The target is the formylation region of a bacterial AICARFT/IMPCHase bienzyme.

Target sequence: MLLMKKKITKKIHRALISVFNKDGLEEIVKLLNEHKVKIISTGGTAEFIRKLKIPVTEVETITNFPAVFGGRVKTLQPQIFGGILNRRDNLDDQKEKAKHKIEDIDLVIVDLYPFAETLAKYGNEPSFAKASEGEEEIIEKIDIGGVALIRAAAKNFKDVVVIQQVFTTLP

Starting nanobody, numbered sequentially along its chain: EVQLVESGGGQVETGGSLRLSCQASGSTSSILLMAWFRQRPGKEREFVATITWVFGRATYGSSVKGRFTISRDNAKSTVYLQMNSLKPEDTAVYYCYAISVDSRSWGQGTQVTVSS

Folding the sequences together gives this model.
Amino acid sequence: MLLMKKKITKKIHRALISVFNKDGLEEIVKLLNEHKVKIISTGGTAEFIRKLKIPVTEVETITNFPAVFGGRVKTLQPQIFGGILNRRDNLDDQKEKAKHKIEDIDLVIVDLYPFAETLAKYGNEPSFAKASEGEEEIIEKIDIGGVALIRAAAKNFKDVVVIQQVFTTLP
Amino acid sequence: EVQLVESGGGQVETGGSLRLSCQASGSTSSILLMAWFRQRPGKEREFVATITWVFGRATYGSSVKGRFTISRDNAKSTVYLQMNSLKPEDTAVYYCYAISVDSRSWGQGTQVTVSS
Repeated sequence: MLLMKKKITKKIHRALISVFNKDGLEEIVKLLNEHKVKIISTGGTAEFIRKLKIPVTEVETITNFPAVFGGRVKTLQPQIFGGILNRRDNLDDQKEKAKHKIEDIDLVIVDLYPFAETLAKYGNEPSFAKASEGEEEIIEKIDIGGVALIRAAAKNFKDVVVIQQVFTTLP
Repeated sequence: EVQLVESGGGQVETGGSLRLSCQASGSTSSILLMAWFRQRPGKEREFVATITWVFGRATYGSSVKGRFTISRDNAKSTVYLQMNSLKPEDTAVYYCYAISVDSRSWGQGTQVTVSS
């Protein structure tokens, strides 16, 4: 009990980062790199990190599967979710992890696209043409991967840290 | 490793205010976020507030939103919890919590007692 209260040391070795808003991202990726944390990312986040000359591994390299369907499917892969969901102190999970060559993901940094704000902006427009255009934009803003990543990290909160950066609500 | 020391607890009347502090020491450059939790008598430890270290983004538990404010001073490696409009239900041991790249640390806690 006293040892449990003192601390539980869970070193962060590998982080998955996928954010729309890059504010503060430079500082945190530099911090992670200084501590030798491997960074996994995709899309514009990976390009941003690469421009900082910080090593980043593309999700597609981990999954051996490209982003498809306009990016709707990129992080919804066993290698990503297995890295998050495996229980580090469970022997059966560790055997399955090794069998399938899944590596741990210890930190998940994501933001959620402000879907509620987008829906409020377009949801009551009277024009059929603009409503149709707004519906397509709203639909593509539904962030399935980001929500699933947050839920997965929360389900395995003992082993995985999730840092959520939410867009500030417009005043 | 990161070590955490809370201060600022005490006794206050309903409607009053207190400000808690939590100073981090050790490997403070590796801190990713800091948080406050509390354990009310006979209850499980519950989330109060968190602040991301780099982003400065604060999030609150529903029972304290609008009354409590978390803030940080990165230069002093310190987080604060300003508690206003205190209620008897806010009586608890308040714990500081830090997540860093290399560890997750709890403070020893500080007692807050809100009297009628």

Every structure and outcome here is a computed prediction, and none comes from a binding measurement.

## Mutant 1

What follows when the binder swaps S to D at position 29, S to T at 30, V to W at 54 and R to S at 104? The modelled interface deteriorates. Originally, binder S30 rests on target H35, V54 on G24 and E27, and R104 on K10. The mutant has no reliable placement, and no single swap can be blamed.

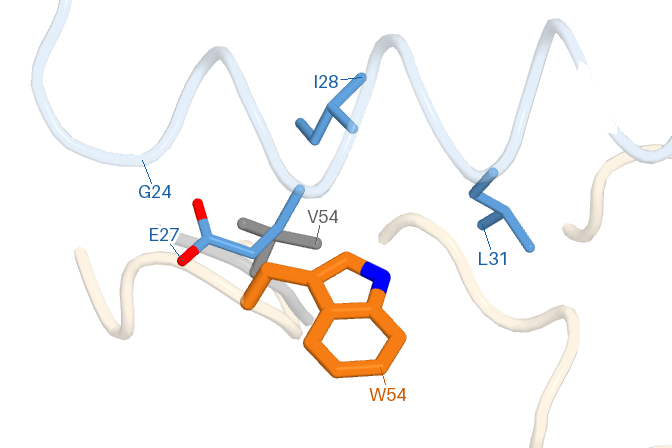
V to W at position 54 near target G24, E27 and I28, with the old side chain gray, the new orange and target residues blue. Each close-up shows one of several predicted models, with close polar atoms joined by dashes; the text goes by what most predictions agree on, which may be fewer bonds.

## Mutant 2

How does L to P at position 32 fare? The modelled interface deteriorates sharply. This CDR1 leucine lies against the target's hydrophobic I28 and L107, whereas the proline mutant cannot be confidently placed. Proline's short reach and rigid backbone are plausible causes.

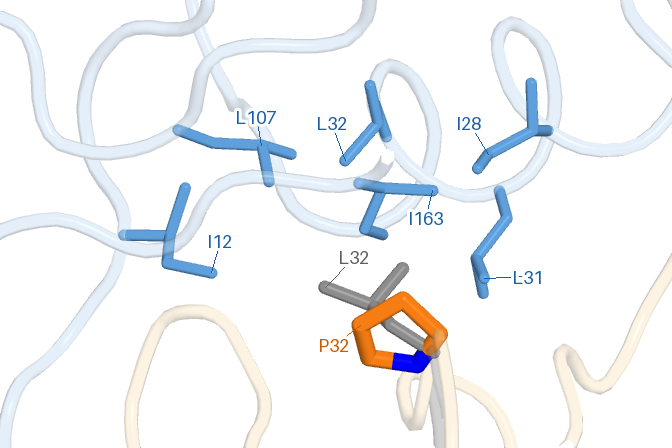
L to P at position 32, overlaid on the earlier pose, near target I28 and L107.

## Mutant 3

What about S to A at position 29, I to L at 99, S to L at 100 and S to W at 103? Together they make the modelled interface deteriorate. The serines only graze the target, while binder I99 presses on target V161. The new pose is too uncertain to explain the loss.

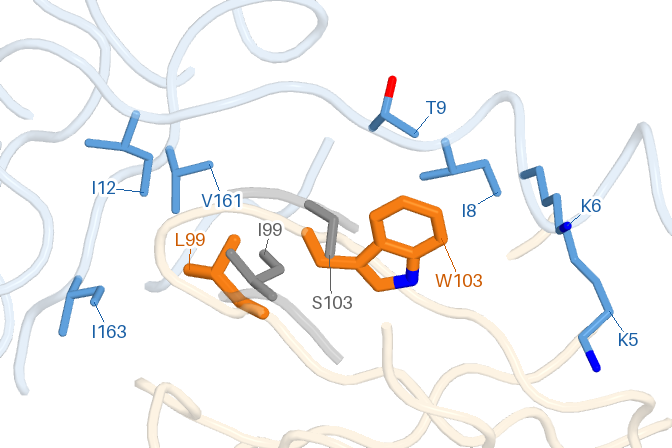
S to W at position 103 and I to L at 99, near target T9, I12 and V161.

## Mutant 4

What does S to T at position 30 do alone? The modelled interface holds steady. Both residues lean on target H35, so the extra methyl seems to add little. Binder L32 loses its contact with target I28 at no evident cost.

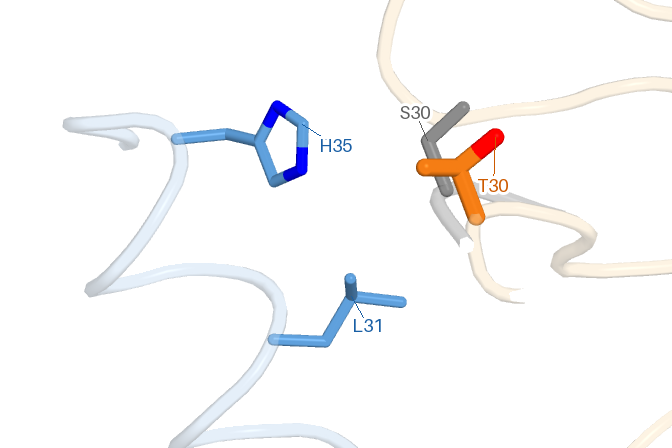
S to T at position 30 beside target L31 and H35.

## Mutant 5

How do L to F at position 32, L to Y at 33 and D to G at 102 combine? The modelled interface deteriorates badly, leaving no dependable pose. The leucines meet target I28, L107 and I163, where aromatic rings may fit poorly, although glycine could also loosen CDR3.

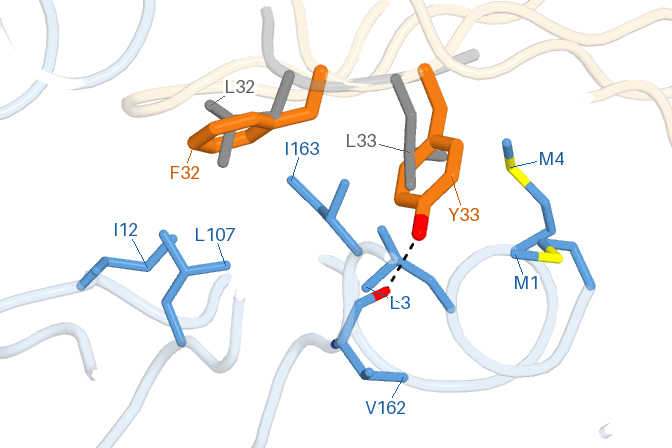
L to F at position 32 and L to Y at 33, near target L107 and I163.

## Mutant 6

What comes of S to Q at position 29? The modelled interface is essentially unchanged. Either side chain just brushes target L31, suggesting a peripheral position. The starting design remains the current lead.

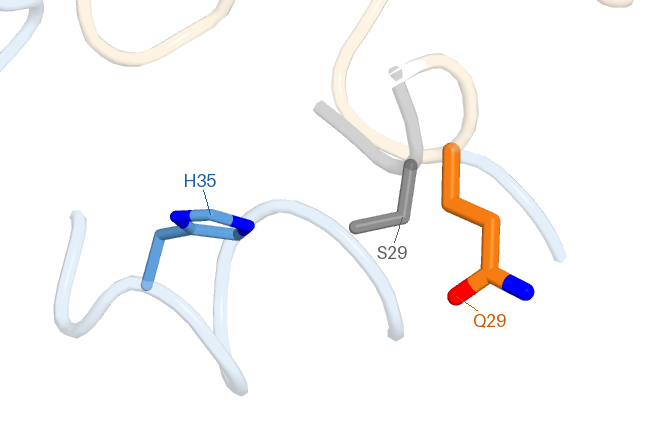
S to Q at position 29 near target H35.

## Mutant 7

What happens with D to E at position 102? The modelled interface improves. In CDR3, aspartate only skims target T9, K10 and K11, but glutamate forms a salt bridge with K11, probably thanks to its longer reach. Binder V101 also gains target V37, while F55 loses D23. This becomes the current lead.

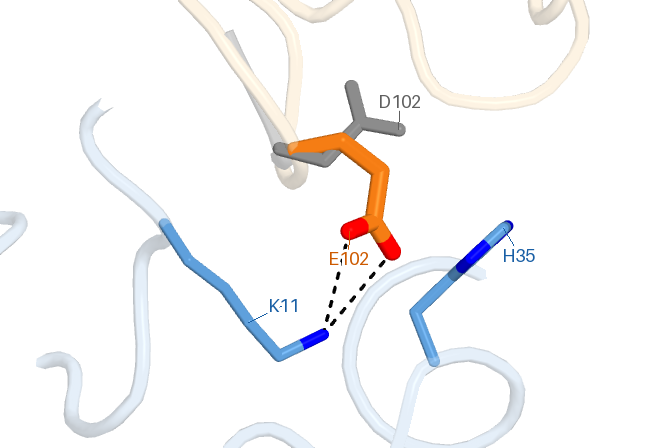
D to E at position 102 beside target K11 and H35.

## Mutant 8

And S to F at position 29, R to E at 57 and E to R at 102? The modelled interface deteriorates steeply, and the binder's placement becomes uncertain. Arginine removes the acidic partner of target K11 and could repel that lysine, but the other swaps may contribute.

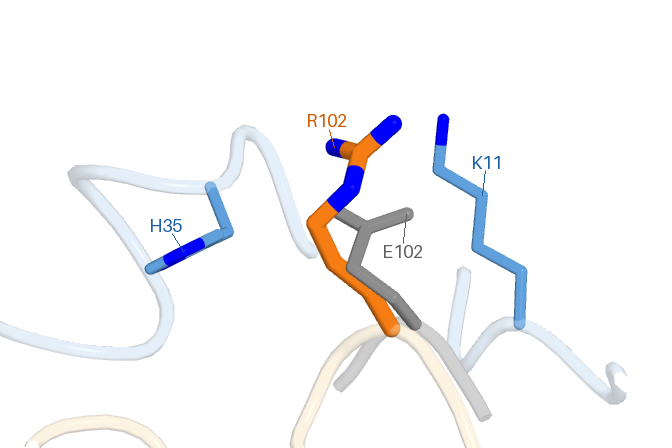
E to R at position 102 near target K11 and H35.

## Mutant 9

Where do S to K at position 29, T to D at 52 and R to T at 57 take the design? The modelled interface improves, and all three swaps carry forward. In CDR2, T57 hydrogen-bonds to the backbone of target Q164, where arginine only grazed Q165. Binder D52 sits more firmly on target I163, while K29 stays peripheral.

Binder V54 gains target I163 and loses E27, F55 trades G24 for I109 and V110, and S30 eases off H35. CDR2's shift toward hydrophobic strand residues may explain the gain, though no swap is isolated.

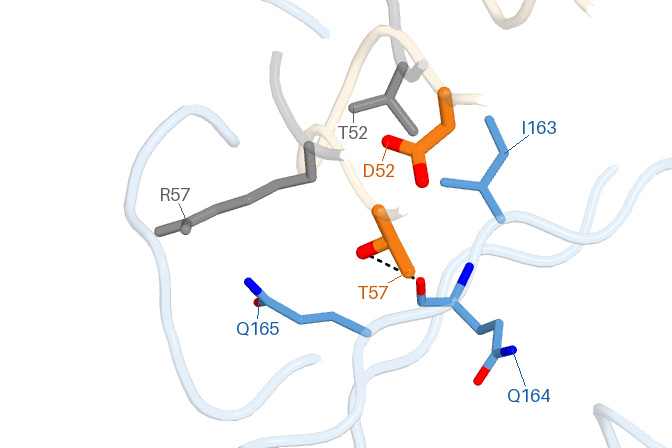
R to T at position 57 and T to D at 52, beside target I163, Q164 and Q165.

## Mutant 10

What is the effect of R to W at position 104? The modelled interface deteriorates. Tryptophan keeps arginine's contact with target K10 and adds K158, D159 and V161. However, binder T57 loses its hydrogen bond and E102 its salt bridge, so the bulky ring may displace the binder.

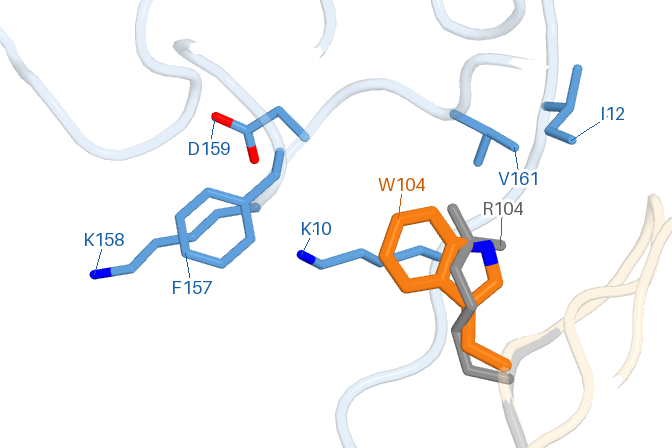
R to W at position 104 among target K10, K158, D159 and V161.

## Mutant 11

What results from L to P at position 32, L to I at 33 and T to I at 57? A large deterioration of the modelled interface follows, with no trustworthy pose. In the current lead, binder L32 touches target L107 and T57 bonds to Q164. Proline, already harmful alone, is the likely suspect, though isoleucine also lacks threonine's hydroxyl.

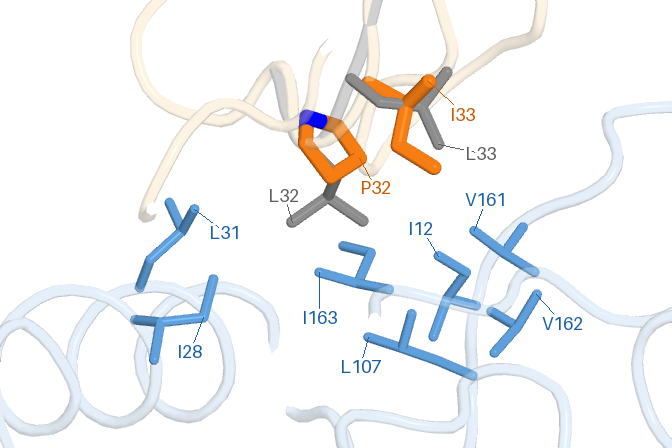
L to P at position 32 and L to I at 33, overlaid on the earlier pose, near target L107 and V161.

## Mutant 12

How does the binder take S to T at position 30, S to T at 100, V to L at 101 and S to N at 105? The modelled interface improves, making this the current lead. Binder L101 keeps valine's backbone bond to target I12 and its contacts with L31 and H35, and now nestles against I12 too. Binder T30 settles on H35 as E102 leaves it, while T100 and N105 touch the target only lightly.

New backbone hydrogen bonds join binder E102 to target K10, R104 to I8 and W106 to K6. This strand-like pairing plausibly drives the gain, but cannot be credited to one swap.

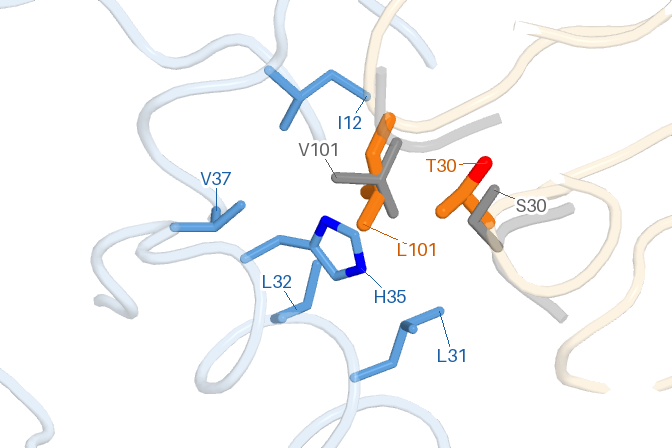
V to L at position 101 and S to T at 30, near target I12, L31 and H35.

## Mutant 13

What does R to P at position 104 bring? Here the modelled interface deteriorates severely. Arginine touches target K10 and bonds to the backbones of I8 and K158, whereas proline makes no lasting contact. Lacking a backbone NH, it probably disrupts the pairing, and binder W106 also loses its bond to target K6.

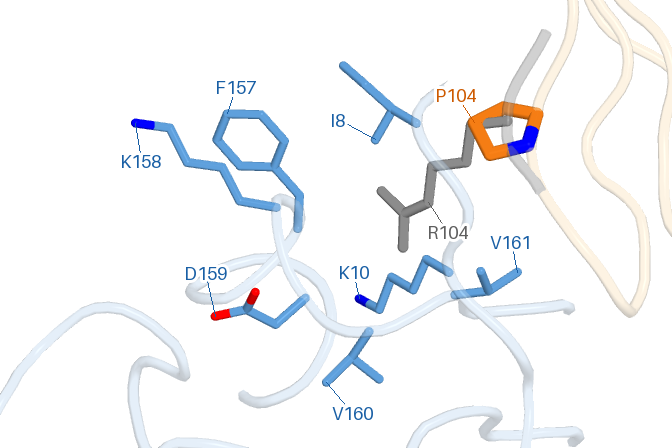
R to P at position 104 near target I8, K10 and K158.

## Mutant 14

How about K to S at position 29, I to F at 99 and N to S at 105? The modelled interface deteriorates greatly. Binder F99 adds target I12 to its V161 contact, but S105 drifts from the target, and the backbone bonds to target K6, I8 and K10 vanish. The ring may push CDR3 out of line, or asparagine may have supported the pairing.

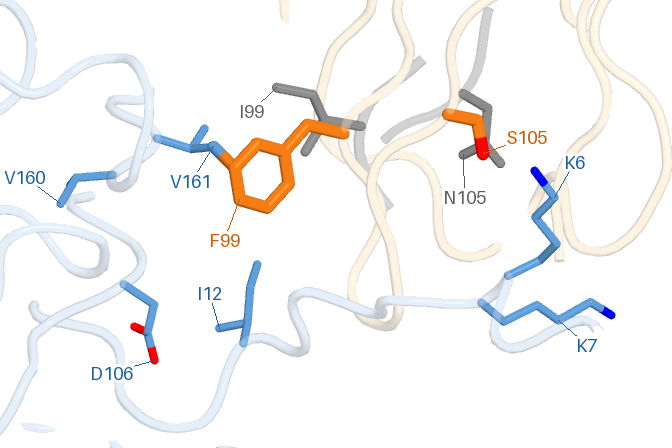
I to F at position 99 and N to S at 105, near target K6, K7, I12 and V161.

## Mutant 15

What follows L to Q at position 32, F to M at 55, T to Q at 57 and R to D at 104? The modelled interface deteriorates heavily, with no settled pose. All four replace residues that engage the target. Glutamine seems ill suited to target L107 and I163, and aspartate to the vicinity of D159, but the effects cannot be separated.

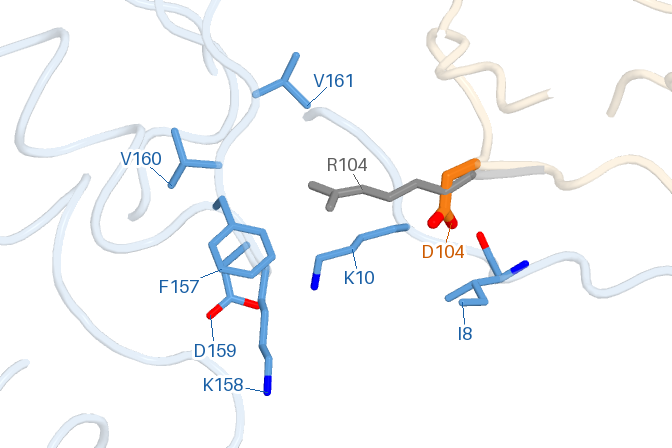
R to D at position 104, overlaid on the earlier pose, near target K10, K158 and D159.

## Mutant 16

What does V to W at position 54 do alone? The modelled interface stays about level, and valine is retained. Tryptophan keeps target I28 and I163 and adds I109, while binder R104 trades its bond to target K158 for one to K10. There appears to be room for the ring, but little benefit.

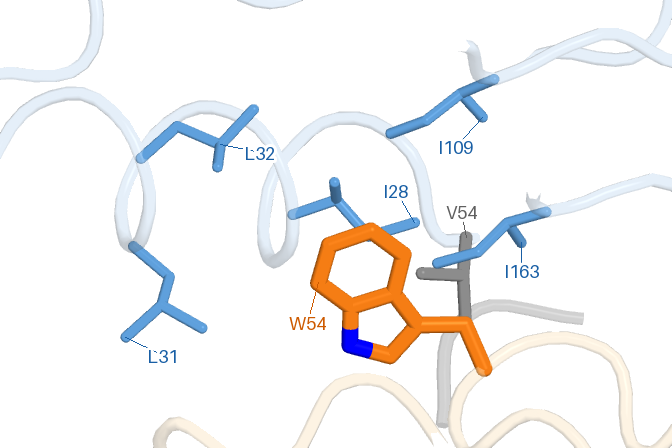
V to W at position 54 beside target I28, I109 and I163.

## Mutant 17

How do K to Q at position 29, T to L at 30, F to N at 55 and L to V at 101 fare? The modelled interface deteriorates markedly, and the pose becomes unreliable. Binder F55 covers target V19, I109 and I163 through Q165, a partly hydrophobic patch that small, polar asparagine probably cannot fill. The accompanying swaps may share the blame.

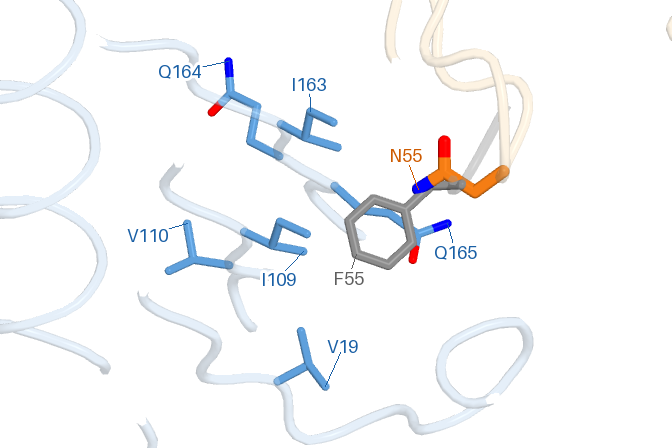
F to N at position 55, overlaid on the earlier pose, near target V19, I109 and I163.

## What the target wants

Mutant 12 is the best overall, combining the swaps of mutants 7, 9 and 12 into a confidently modelled interface that is greatly improved over the start.

Final sequence: EVQLVESGGGQVETGGSLRLSCQASGSTKTILLMAWFRQRPGKEREFVATIDWVFGTATYGSSVKGRFTISRDNAKSTVYLQMNSLKPEDTAVYYCYAITLESRNWGQGTQVTVSS

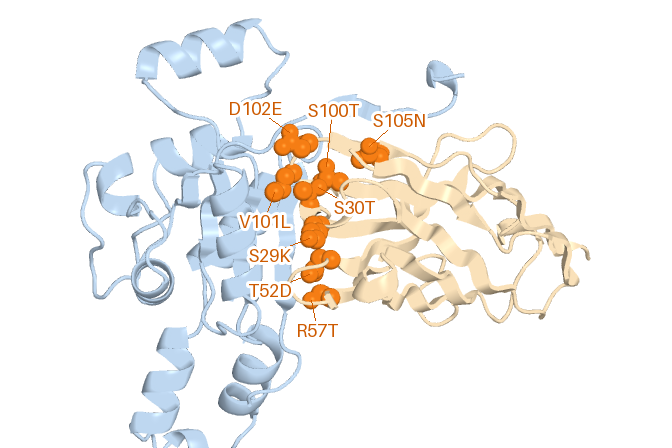
The final complex, with the target pale blue, the binder pale orange and side chains that differ from the start as orange spheres.

The predictions favor hydrophobic binder residues over the target's nonpolar surface: L32 on L107 and I163, V54 on I28 and I163, F55 on V19 and I109, I99 on V161, and L101 on I12, L31 and H35. They also favor backbone pairing of binder residues 101, 102, 104 and 106 with target I12, K10, I8 and K6.

Among polar binder residues, glutamate is preferred to aspartate at 102, near the target's lysines, and arginine is preferred to every alternative tried at 104. A small hydrogen-bonding threonine at 57 appears to suit the target's Q164 backbone. Positions 29, 30 and 54 tolerate some variation.

The predictions argue against proline at 32 or 104 and tryptophan at 104. Less certainly, they disfavor aromatics at 32, 33 or 99, a positive charge at 102, and polar replacements at 32 or 55. Added bulk is not expected to help if it costs existing hydrogen bonds.